The target is the immunity protein Imm1 from Micromonospora, or possibly one domain of it.

Target sequence: MMSFRAVWTVLNPEGEPSGGEMVVRDPADIDRLIAALSEPGATAAMVHHSGRPKVYDEDLGEVPDHDMTIGVWQGFGYLSFADLDHDFAHLDGVPGSPGFAADYAEYPAGSGVTLQELRAALAEFLESAQRPTRVNWREPM

Starting nanobody, numbered sequentially along the chain: QVQLVESGGGLVQPGRSLRLSCAASGYDLEFFGTAWYRQAPGKQRELVASIGSIFRIEYADSVKGRFTISRDNGKNTVYLQMNSLKPEDTAVYYCNVNDGLYWGQGTQVTVSS

Computed backbone of the complex, before any changes:
């Protein structure tokens, strides 16, 4: 049974942080995640897929074999991704999309896509456990 | 309640090593970005090293090759191995999760002869 776990931080209006967390198992969960990340004060989510193995790192021990983040900002969706087969990349998105930086995620200007495209990419990721192919990717520099 | 507790600081001579630890409770470090920052007297807090994942590990230029960040997810603890210490490494060292949203109390590292 395929799922992915997303964790993020939400800063309330008084500046107090709280943890956000969700396990995504179906398309309705994707809609809920996008809505949660659209809330004021929400950061980008760090994401790990249940269909991917853990690998051993000499310095970190057992860790996921992939790195994915999801951001929502000003009506645009953002992704970053890396694994052993893909160097770190952001989406190659809509030219007018703004830059967005949060926590351990930085998304350059032009890397945002529509929320409809984000939803579709996340549905692909949920089923495949692989970097989504329905969107375009760009490596920094 | 989130708590980050640093330990392992102290007074050491130049060229020696220290290993800092940051034990977390209330957060699962495996799922969050973790970092070490330091602040010398009269200076702003600066990033020393960070882990987003095995694909996103970063170091300040001044510590590359000398310091190593690591994490033991089973103990929910992040480490900073500091080798070849120099007087300019003197500072209070803080661990942090989520880009400064939670900080520990800090541990003093003093490098002097």
């Amino acid at each position: 049974m395929m799922s992915f776990r997303a964790v993020w931080t939400v800063l309330n209006p008084e500046g107090e942080p709280s943890g956000g967390e969700m396990v995504v198992r179906d398309p309705a969960d994707i809609d809920r995640l996008i809505a949660a990340l659209s809330e004021p004060g929400a950061t980008a989510a760090m994401v790990h897929h249940s269909g991917r193995p853990k690998v051993y790192d000499e310095d970190l021990g057992e860790v996921p074999d992939h790195d994915m983040t999801i951001g929502v900002w000003q009506g645009f969706g953002y992704l970053s991704f890396a694994d052993l087969d893909h160097d770190f990349a952001h989406l190659d998105g809509v030219p007018g999309s703004p830059g967005f930086a949060a926590d351990y995620a930085e998304y350059p200007a032009g890397s945002g896509v529509t929320l409809q495209e984000l939803r579709a990419a996340l549905a692909e990721f949920l089923e495949s456990a692989q970097r989504p192919t329905r969107v375009n990717w760009r490596e920094p520099m | 309640q989130v708590q980050l507790v640093e330990s392992g600081g102290g007074l050491v001579q130049p060229g020696r090593s220290l290993r800092l630890s940051c034990a977390a409770s209330g957060y699962d470090l495996e799922f969050f970005g973790t970092a070490w920052y330091r602040q010398a007297p009269g200076k702003q807090r600066e990033l020393v090293a960070s882990i987003g994942s095995i694909f996103r590990i970063e170091y300040a230029d001044s510590v590359k090759g000398r310091f190593t960040i690591s994490r033991d997810n089973g103990k929910n603890t992040v480490y900073l191995q500091m080798n070849s210490l120099k007087p300019e490494d003197t500072a209070v060292y803080y661990c942090n999760v989520n880009d400064g949203l939670y900080w520990g109390q800090g541990t003093q590292v003093t490098v002097s002869s």

All structures and binding calls here came from prediction, and none was measured.

The first variant, E30Q + I54W, was predicted to diminish binding sharply relative to the starting design. Glu30 in CDR1 had formed a salt bridge with the target's Lys54, while Ile54 in CDR2 had rested against its Asp57, Leu60 and Val63. Glutamine removes the charge and tryptophan adds considerable bulk, but the variant could not be placed reliably, so their effects could not be separated.

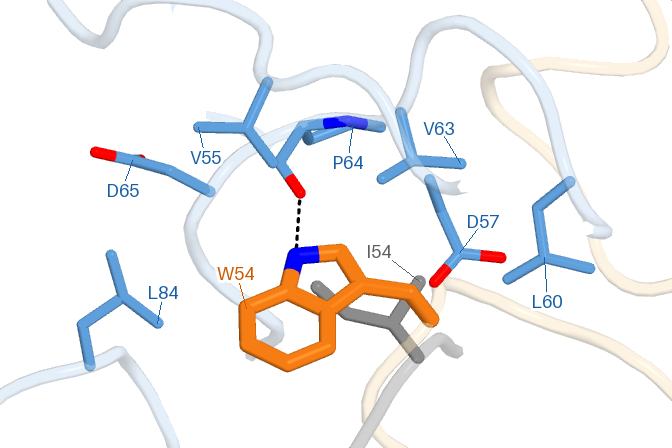
I54W near the target's Asp57, Leu60 and Val63, with the old side chain gray, the new one orange and target residues blue. Only one of the repeated predictions is pictured each time, with dashes for its possible hydrogen bonds; the text goes by what most predictions agree on, which may be fewer bonds.

G52I, in CDR2, was predicted to boost binding. The glycine had only grazed the target's Met46, whereas isoleucine reached Tyr104 on a target loop. A hydrophobic side chain probably filled unused space beside that aromatic ring. This variant became the current lead.

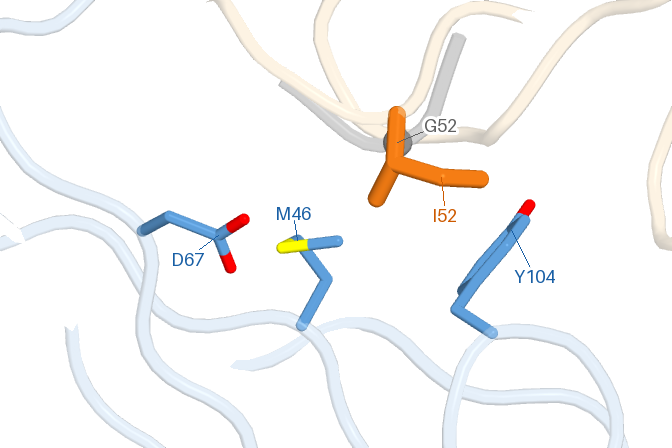
G52I with the target's Met46, Asp67 and Tyr104.

F55L underperformed the current lead in silico. Phe55 in CDR2 had spread across the target's Asp65, His66, Asp67, Ala82, Asp83 and Leu84. Leucine kept only Ala82 and Asp83, and the binder's Phe31 also lost the target's His48. Hydrophobicity alone seemed insufficient on a patch suited to a broad, flat ring.

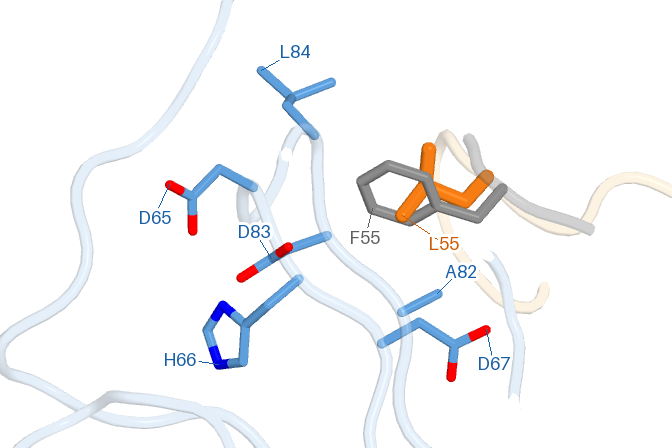
F55L with target residues Asp65 to Asp67 and Ala82 to Leu84.

S53E + I54W was predicted to be severely damaging, and no dependable complex emerged. Ser53 in CDR2 had hydrogen-bonded to the target's Asp67, so glutamate would bring one negative charge up to another. Tryptophan again replaced the compact Ile54, and either repulsion or crowding could have been responsible.

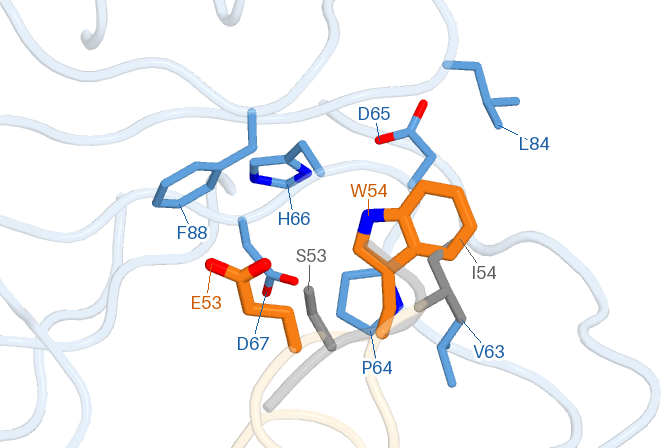
S53E + I54W near the target's Val63, Pro64, Asp65 and Asp67.

With F55G, the complex was predicted to be greatly destabilized, and the binding arrangement became uncertain. Glycine removed the whole side chain that had covered the target surface around His66 and Ala82, and may also have loosened CDR2. The steps from phenylalanine to leucine to glycine suggested that this position was an anchor.

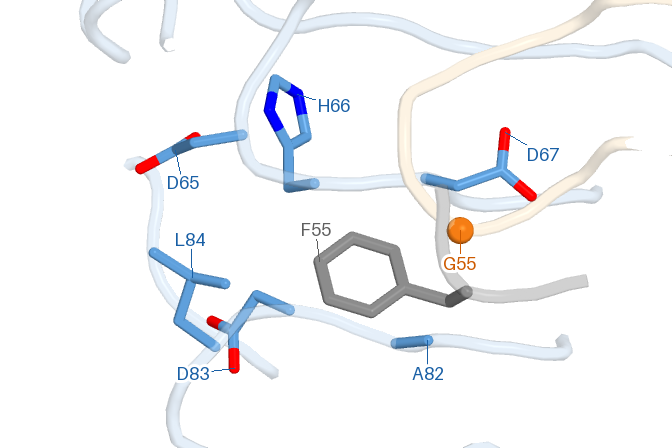
F55G beside the target's His66, Asp67, Ala82 and Leu84.

G33I + R56W + Y102M fell far short of the current lead in silico. In CDR1, the backbone of Gly33 had hydrogen-bonded to the target's Tyr104, and in CDR3, Tyr102 had lain against the target's Pro17. Arg56 in CDR2 had paired with the target's Asp67, leaned on its Phe88 and hydrogen-bonded to its Tyr104 backbone. Tryptophan cannot supply that salt bridge, although three edits and no trustworthy placement left the cause open.

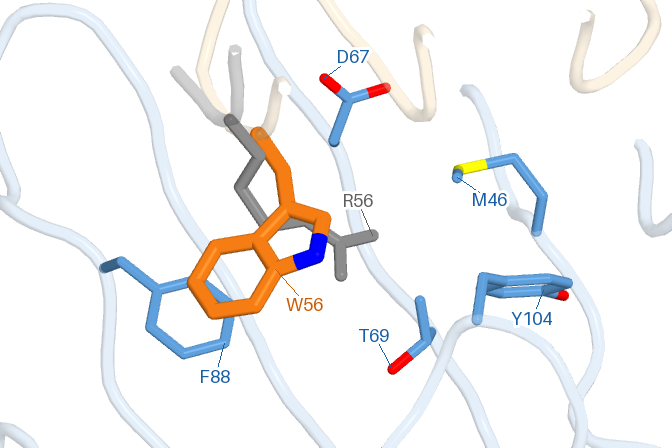
R56W among the target's Asp67, Phe88 and Tyr104.

D28E + L101I was predicted to be advantageous. Asp28 in CDR1 had scarcely reached the target's Arg5, but glutamate, one carbon longer, formed a salt bridge with it. In CDR3, Ile101 kept leucine's contact with the target's Pro17 and added its Leu11. CDR1 also engaged more widely: Tyr27 hydrogen-bonded to the target's Thr9, Glu30 met its His48, and Phe31 met its Met46. Either edit could have helped, and both were carried into the current lead.

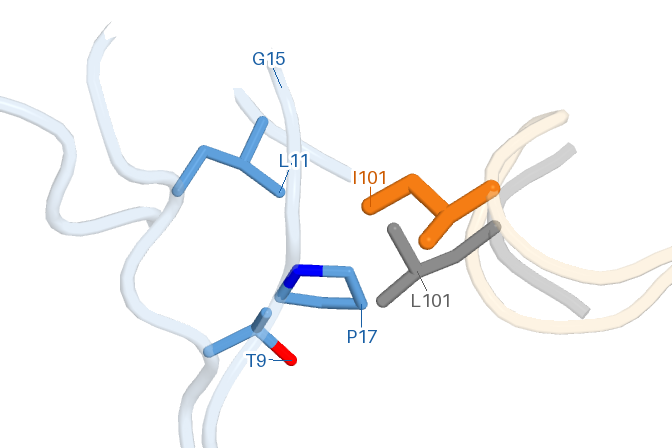
L101I with the target's Thr9, Leu11 and Pro17.

A steep drop in binding was predicted for F32I + F55L + I101R. In CDR1, Phe32 had rested on the target's Val7, which isoleucine only brushed. Leu55 covered less than the ring had, and Arg101 merely skimmed the target loop from Pro17 to Gly19. Glu30 and Phe31 also lost the target's His48 and Met46, respectively. F55L had been unfavorable alone and probably contributed, but the other edits' shares were unclear.

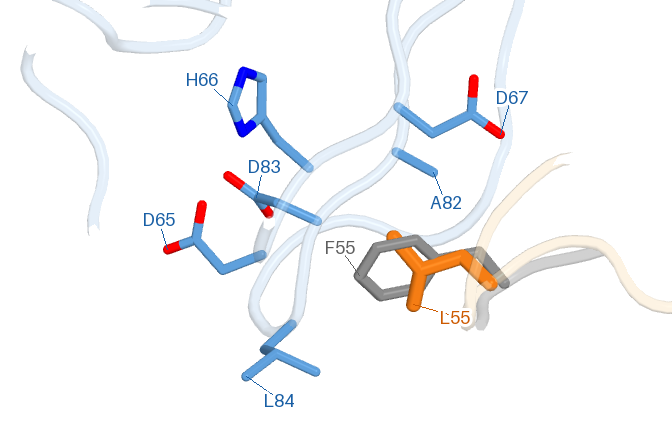
F55L against the target's His66, Ala82, Asp83 and neighboring residues.

E30D + F31Q + F55M was predicted to destabilize the complex severely and gave no credible docked structure. Aspartate shortened the side chain that had reached the target's His48 and Lys54. Glutamine put a polar group where Phe31 of CDR1 had covered the target's Arg5, Val7, Met46 and His48, and flexible methionine replaced the Phe55 ring. Losing both aromatic surfaces was a plausible cause, though no edit was isolated.

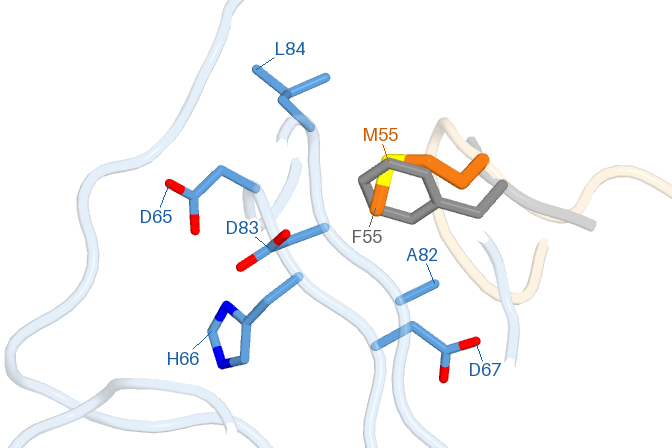
F55M near the target's Asp65, His66, Ala82 and Leu84.

R56K + I101L underperformed by a wide margin in silico. Lys56 kept the hydrogen bond to the target's Tyr104 backbone but lost its Asp67 and Phe88, suggesting that arginine's reach and flat guanidinium group mattered beyond charge. Leu101 gave up the target's Leu11 while touching its Pro17 and Ser18. Several CDR1 contacts vanished too, and the binder's Asp99 approached the like-charged target residue Asp103. A new hydrogen bond from framework Asn73 to the target's Glu62 backbone apparently did not compensate.

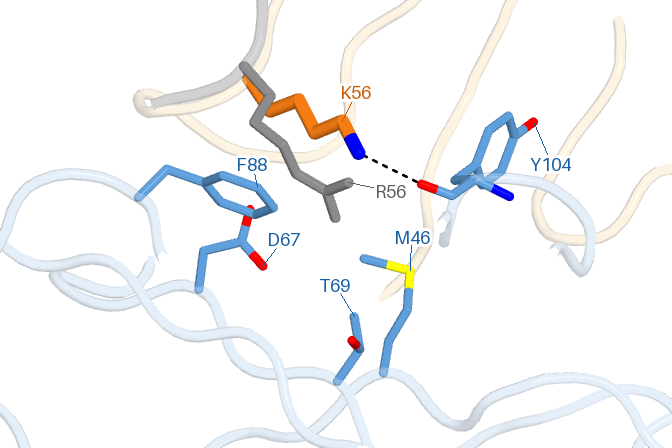
R56K with the target's Asp67, Phe88 and Tyr104.

S53N was predicted to diminish binding. Asparagine preserved both the hydrogen bond and the close contact with the target's Asp67, so the local contacts did not explain the decline. Elsewhere, the binder's Asp99 again neared the target's Asp103, perhaps because the larger side chain shifted the fit.

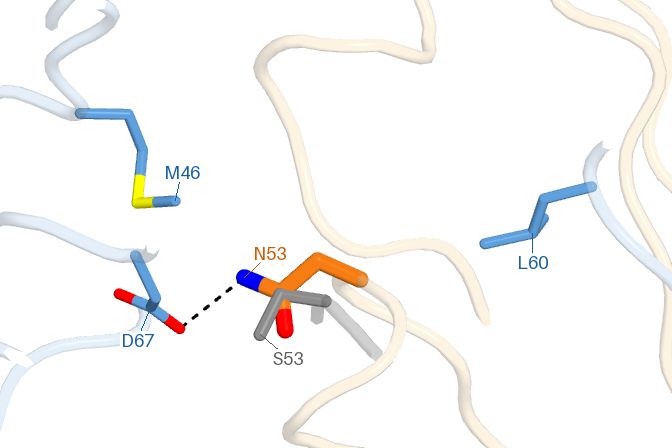
S53N beside the target's Met46, Leu60 and Asp67.

For E30Y, the prediction was a less stable complex. Tyrosine abandoned the target's His48 and the salt bridge with its Lys54, settling against its Val63 and Pro64 instead. The binder's Ile54 lost the target's Leu60, and Ile101 lost its Leu11. The new ring contacts seemingly did not repay the lost charge pairing and the disturbance elsewhere.

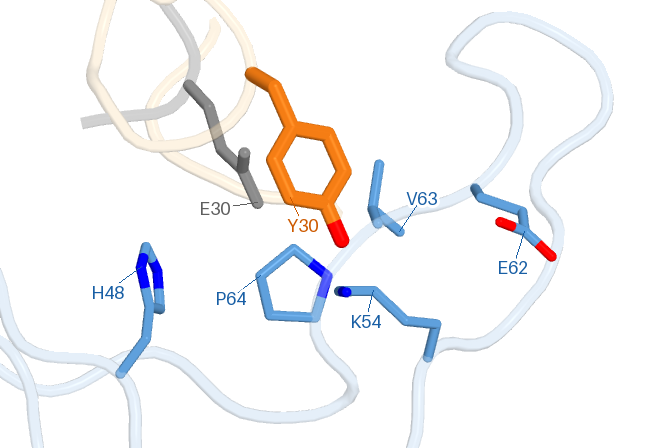
E30Y among the target's His48, Lys54, Val63 and Pro64.

I54H + I101V was predicted to be highly damaging. His54 left the target's Asp57 and Leu60, touched its Val63, and hydrogen-bonded to its Asp67 and Pro64 backbone. Val101 retained isoleucine's partners, which pointed toward histidine as the likelier cause. Although the binder's Ile57 picked up the target's Leu60, Tyr27, Glu30 and Phe31 each lost a contact. New hydrogen bonds need not repay lost hydrophobic packing, since polar groups must shed water to form them.

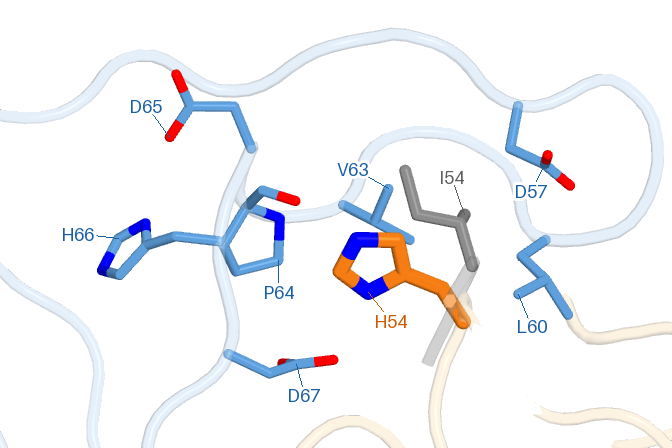
I54H with the target's Asp57, Leu60, Val63, Pro64 and Asp67.

In silico, F32L + R56S underperformed heavily, and its position on the target was unresolved. Leucine replaced the ring that had met the target's Val7, while serine was too short and uncharged to reproduce arginine's links to its Asp67, Phe88 and Tyr104. Every variant replacing Arg56 had now fared very poorly, though always alongside other edits.

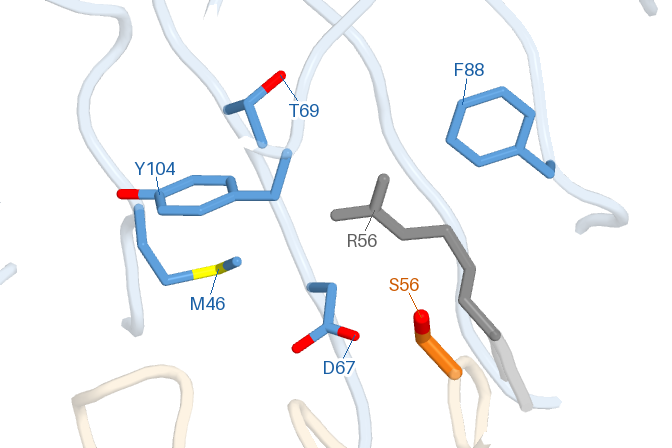
R56S near the target's Asp67, Phe88 and Tyr104.

F32N + F55W + Y102F was predicted to diminish binding. Asn32 made only glancing contact with the target's Val7, Met46 and Asp103. Trp55 held most of the phenylalanine's patch but missed the target's Leu84, and Phe102 stayed on its Pro17. Keeping a ring at position 55 appeared to preserve much of the fit, but the loss could not be assigned to one edit.

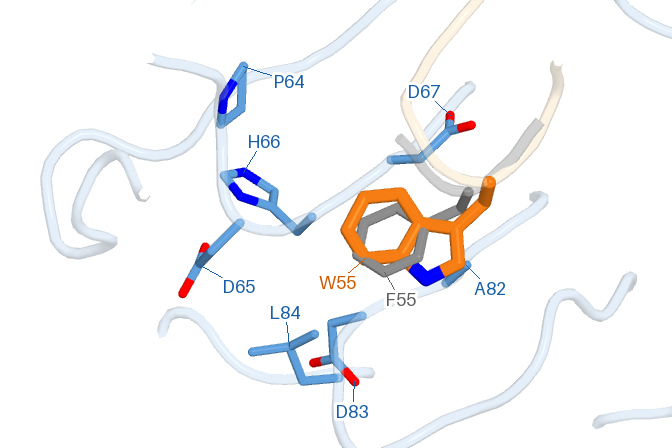
F55W over the target's Asp65 to Asp67 and Ala82 to Leu84.

G33M + D99K + I101R outperformed the current lead in silico. Met33 settled against the target's Tyr104, which glycine had only brushed, and the Phe31 backbone gained a hydrogen bond to that residue. In CDR3, Asp99 had sat against the target's Asp103 and Tyr104. Lysine kept Tyr104 and formed a salt bridge with the target's Glu106, a sensible match for an acidic patch. Arg101 held the target's Pro17 but not its Leu11.

There were apparent costs: Tyr27 and Asn98 lost hydrogen bonds to the target's Thr9, Arg56 lost its bond to the target's Tyr104 backbone, and Glu28 neared the like-charged target residue Glu21. No edit could be credited alone, and all three were carried into the current lead.

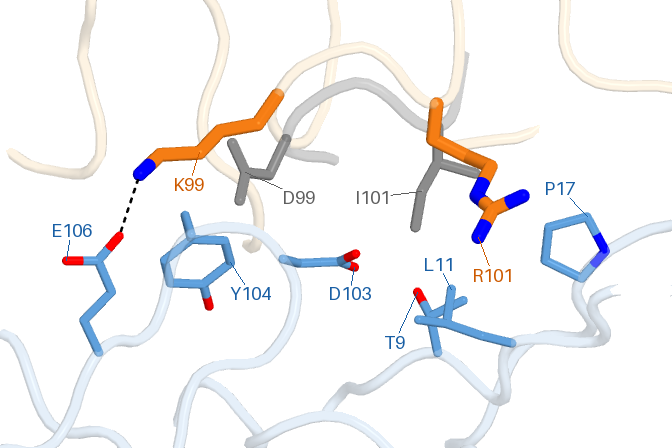
D99K + I101R with the target's Leu11, Pro17, Asp103, Tyr104 and Glu106.

F32I alone was predicted to be tolerated, leaving binding about unchanged. Isoleucine lost the target's Val7 and found no steady partner. Other contacts were reshuffled: Arg56 regained the target's Tyr104 backbone, for example, while Arg101 left its Pro17. The ring at position 32 thus seemed dispensable in this background, but the current lead kept Phe32.

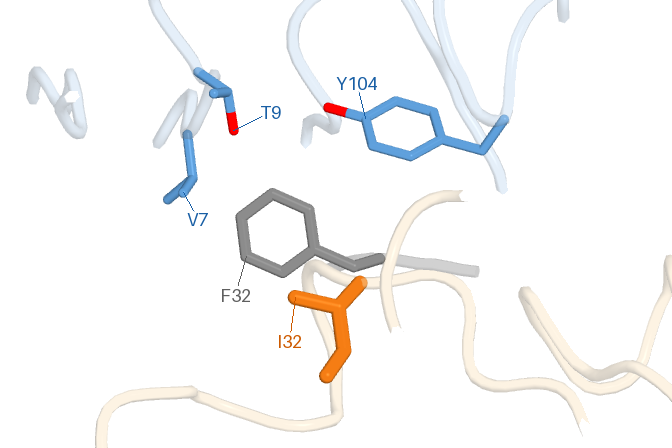
F32I beside the target's Val7, Thr9 and Tyr104.

Y27F + I51Y + S53I was predicted to destabilize the complex greatly, with no reliable binding geometry. Tyr27 in CDR1 had by then only grazed the target's Thr9. In CDR2, tyrosine added bulk where Ile51 had met the target's Leu60, and isoleucine removed the hydroxyl through which Ser53 had bonded to its Asp67. The CDR2 edits were the likelier causes, though neither was tested alone.

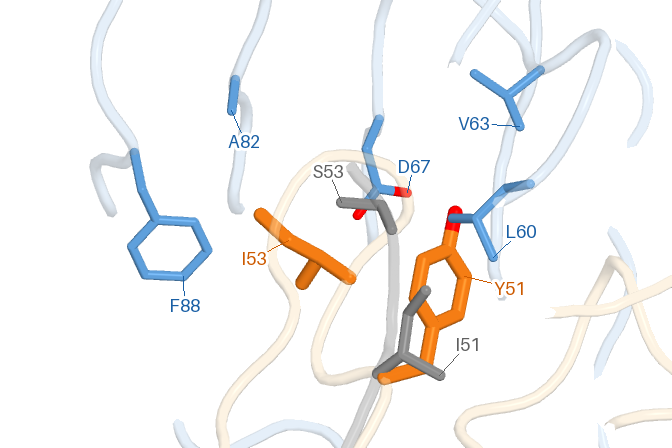
I51Y + S53I near the target's Leu60, Val63 and Asp67.

The best design overall carried D28E, G33M, G52I, D99K and L101R. It far outperformed the starting nanobody in silico, and its interface was predicted with confidence.

Final sequence: QVQLVESGGGLVQPGRSLRLSCAASGYELEFFMTAWYRQAPGKQRELVASIISIFRIEYADSVKGRFTISRDNGKNTVYLQMNSLKPEDTAVYYCNVNKGRYWGQGTQVTVSS

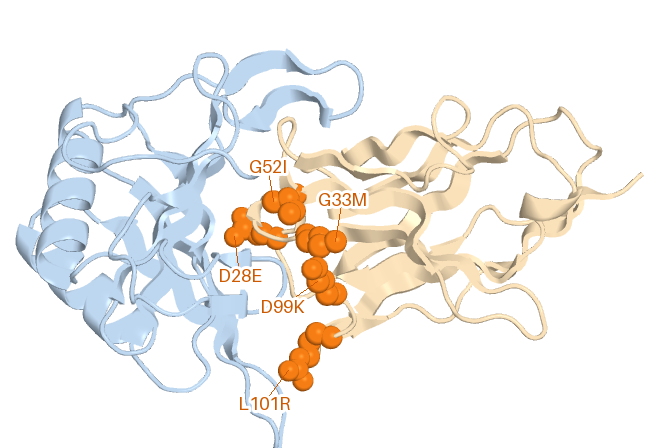
The whole final complex, with the target pale blue, the binder pale orange and side chains differing from the start as orange spheres.

Against this target, the predictions favored a closely fitted CDR2. The clearest needs were phenylalanine at binder position 55, spanning the target's Asp65 to Asp67 and Ala82 to Leu84, and a hydrophobic isoleucine at 52 against its Tyr104. Small, polar Ser53 and positively charged Arg56 suited the target's Asp67, while compact Ile51 and Ile54 suited its Leu60. The evidence for positions 51, 54 and 56 came only from combined edits.

Around that core, the predictions favored Phe31 over the target's Val7, Met46 and His48, Glu28 reaching its Arg5, Met33 on its Tyr104 and Lys99 by its Glu106, although these choices were never isolated. Glutamate was preferred at 30, even though its salt bridge to the target's Lys54 was absent from the final model. Positions 32 and 101 appeared more permissive. The changes to avoid, on these predictions, were shrinking Phe55, replacing Arg56, enlarging Ser53, putting bulky rings at 30, 51 or 54, and bringing acidic side chains up to the target's Asp67 or Asp103.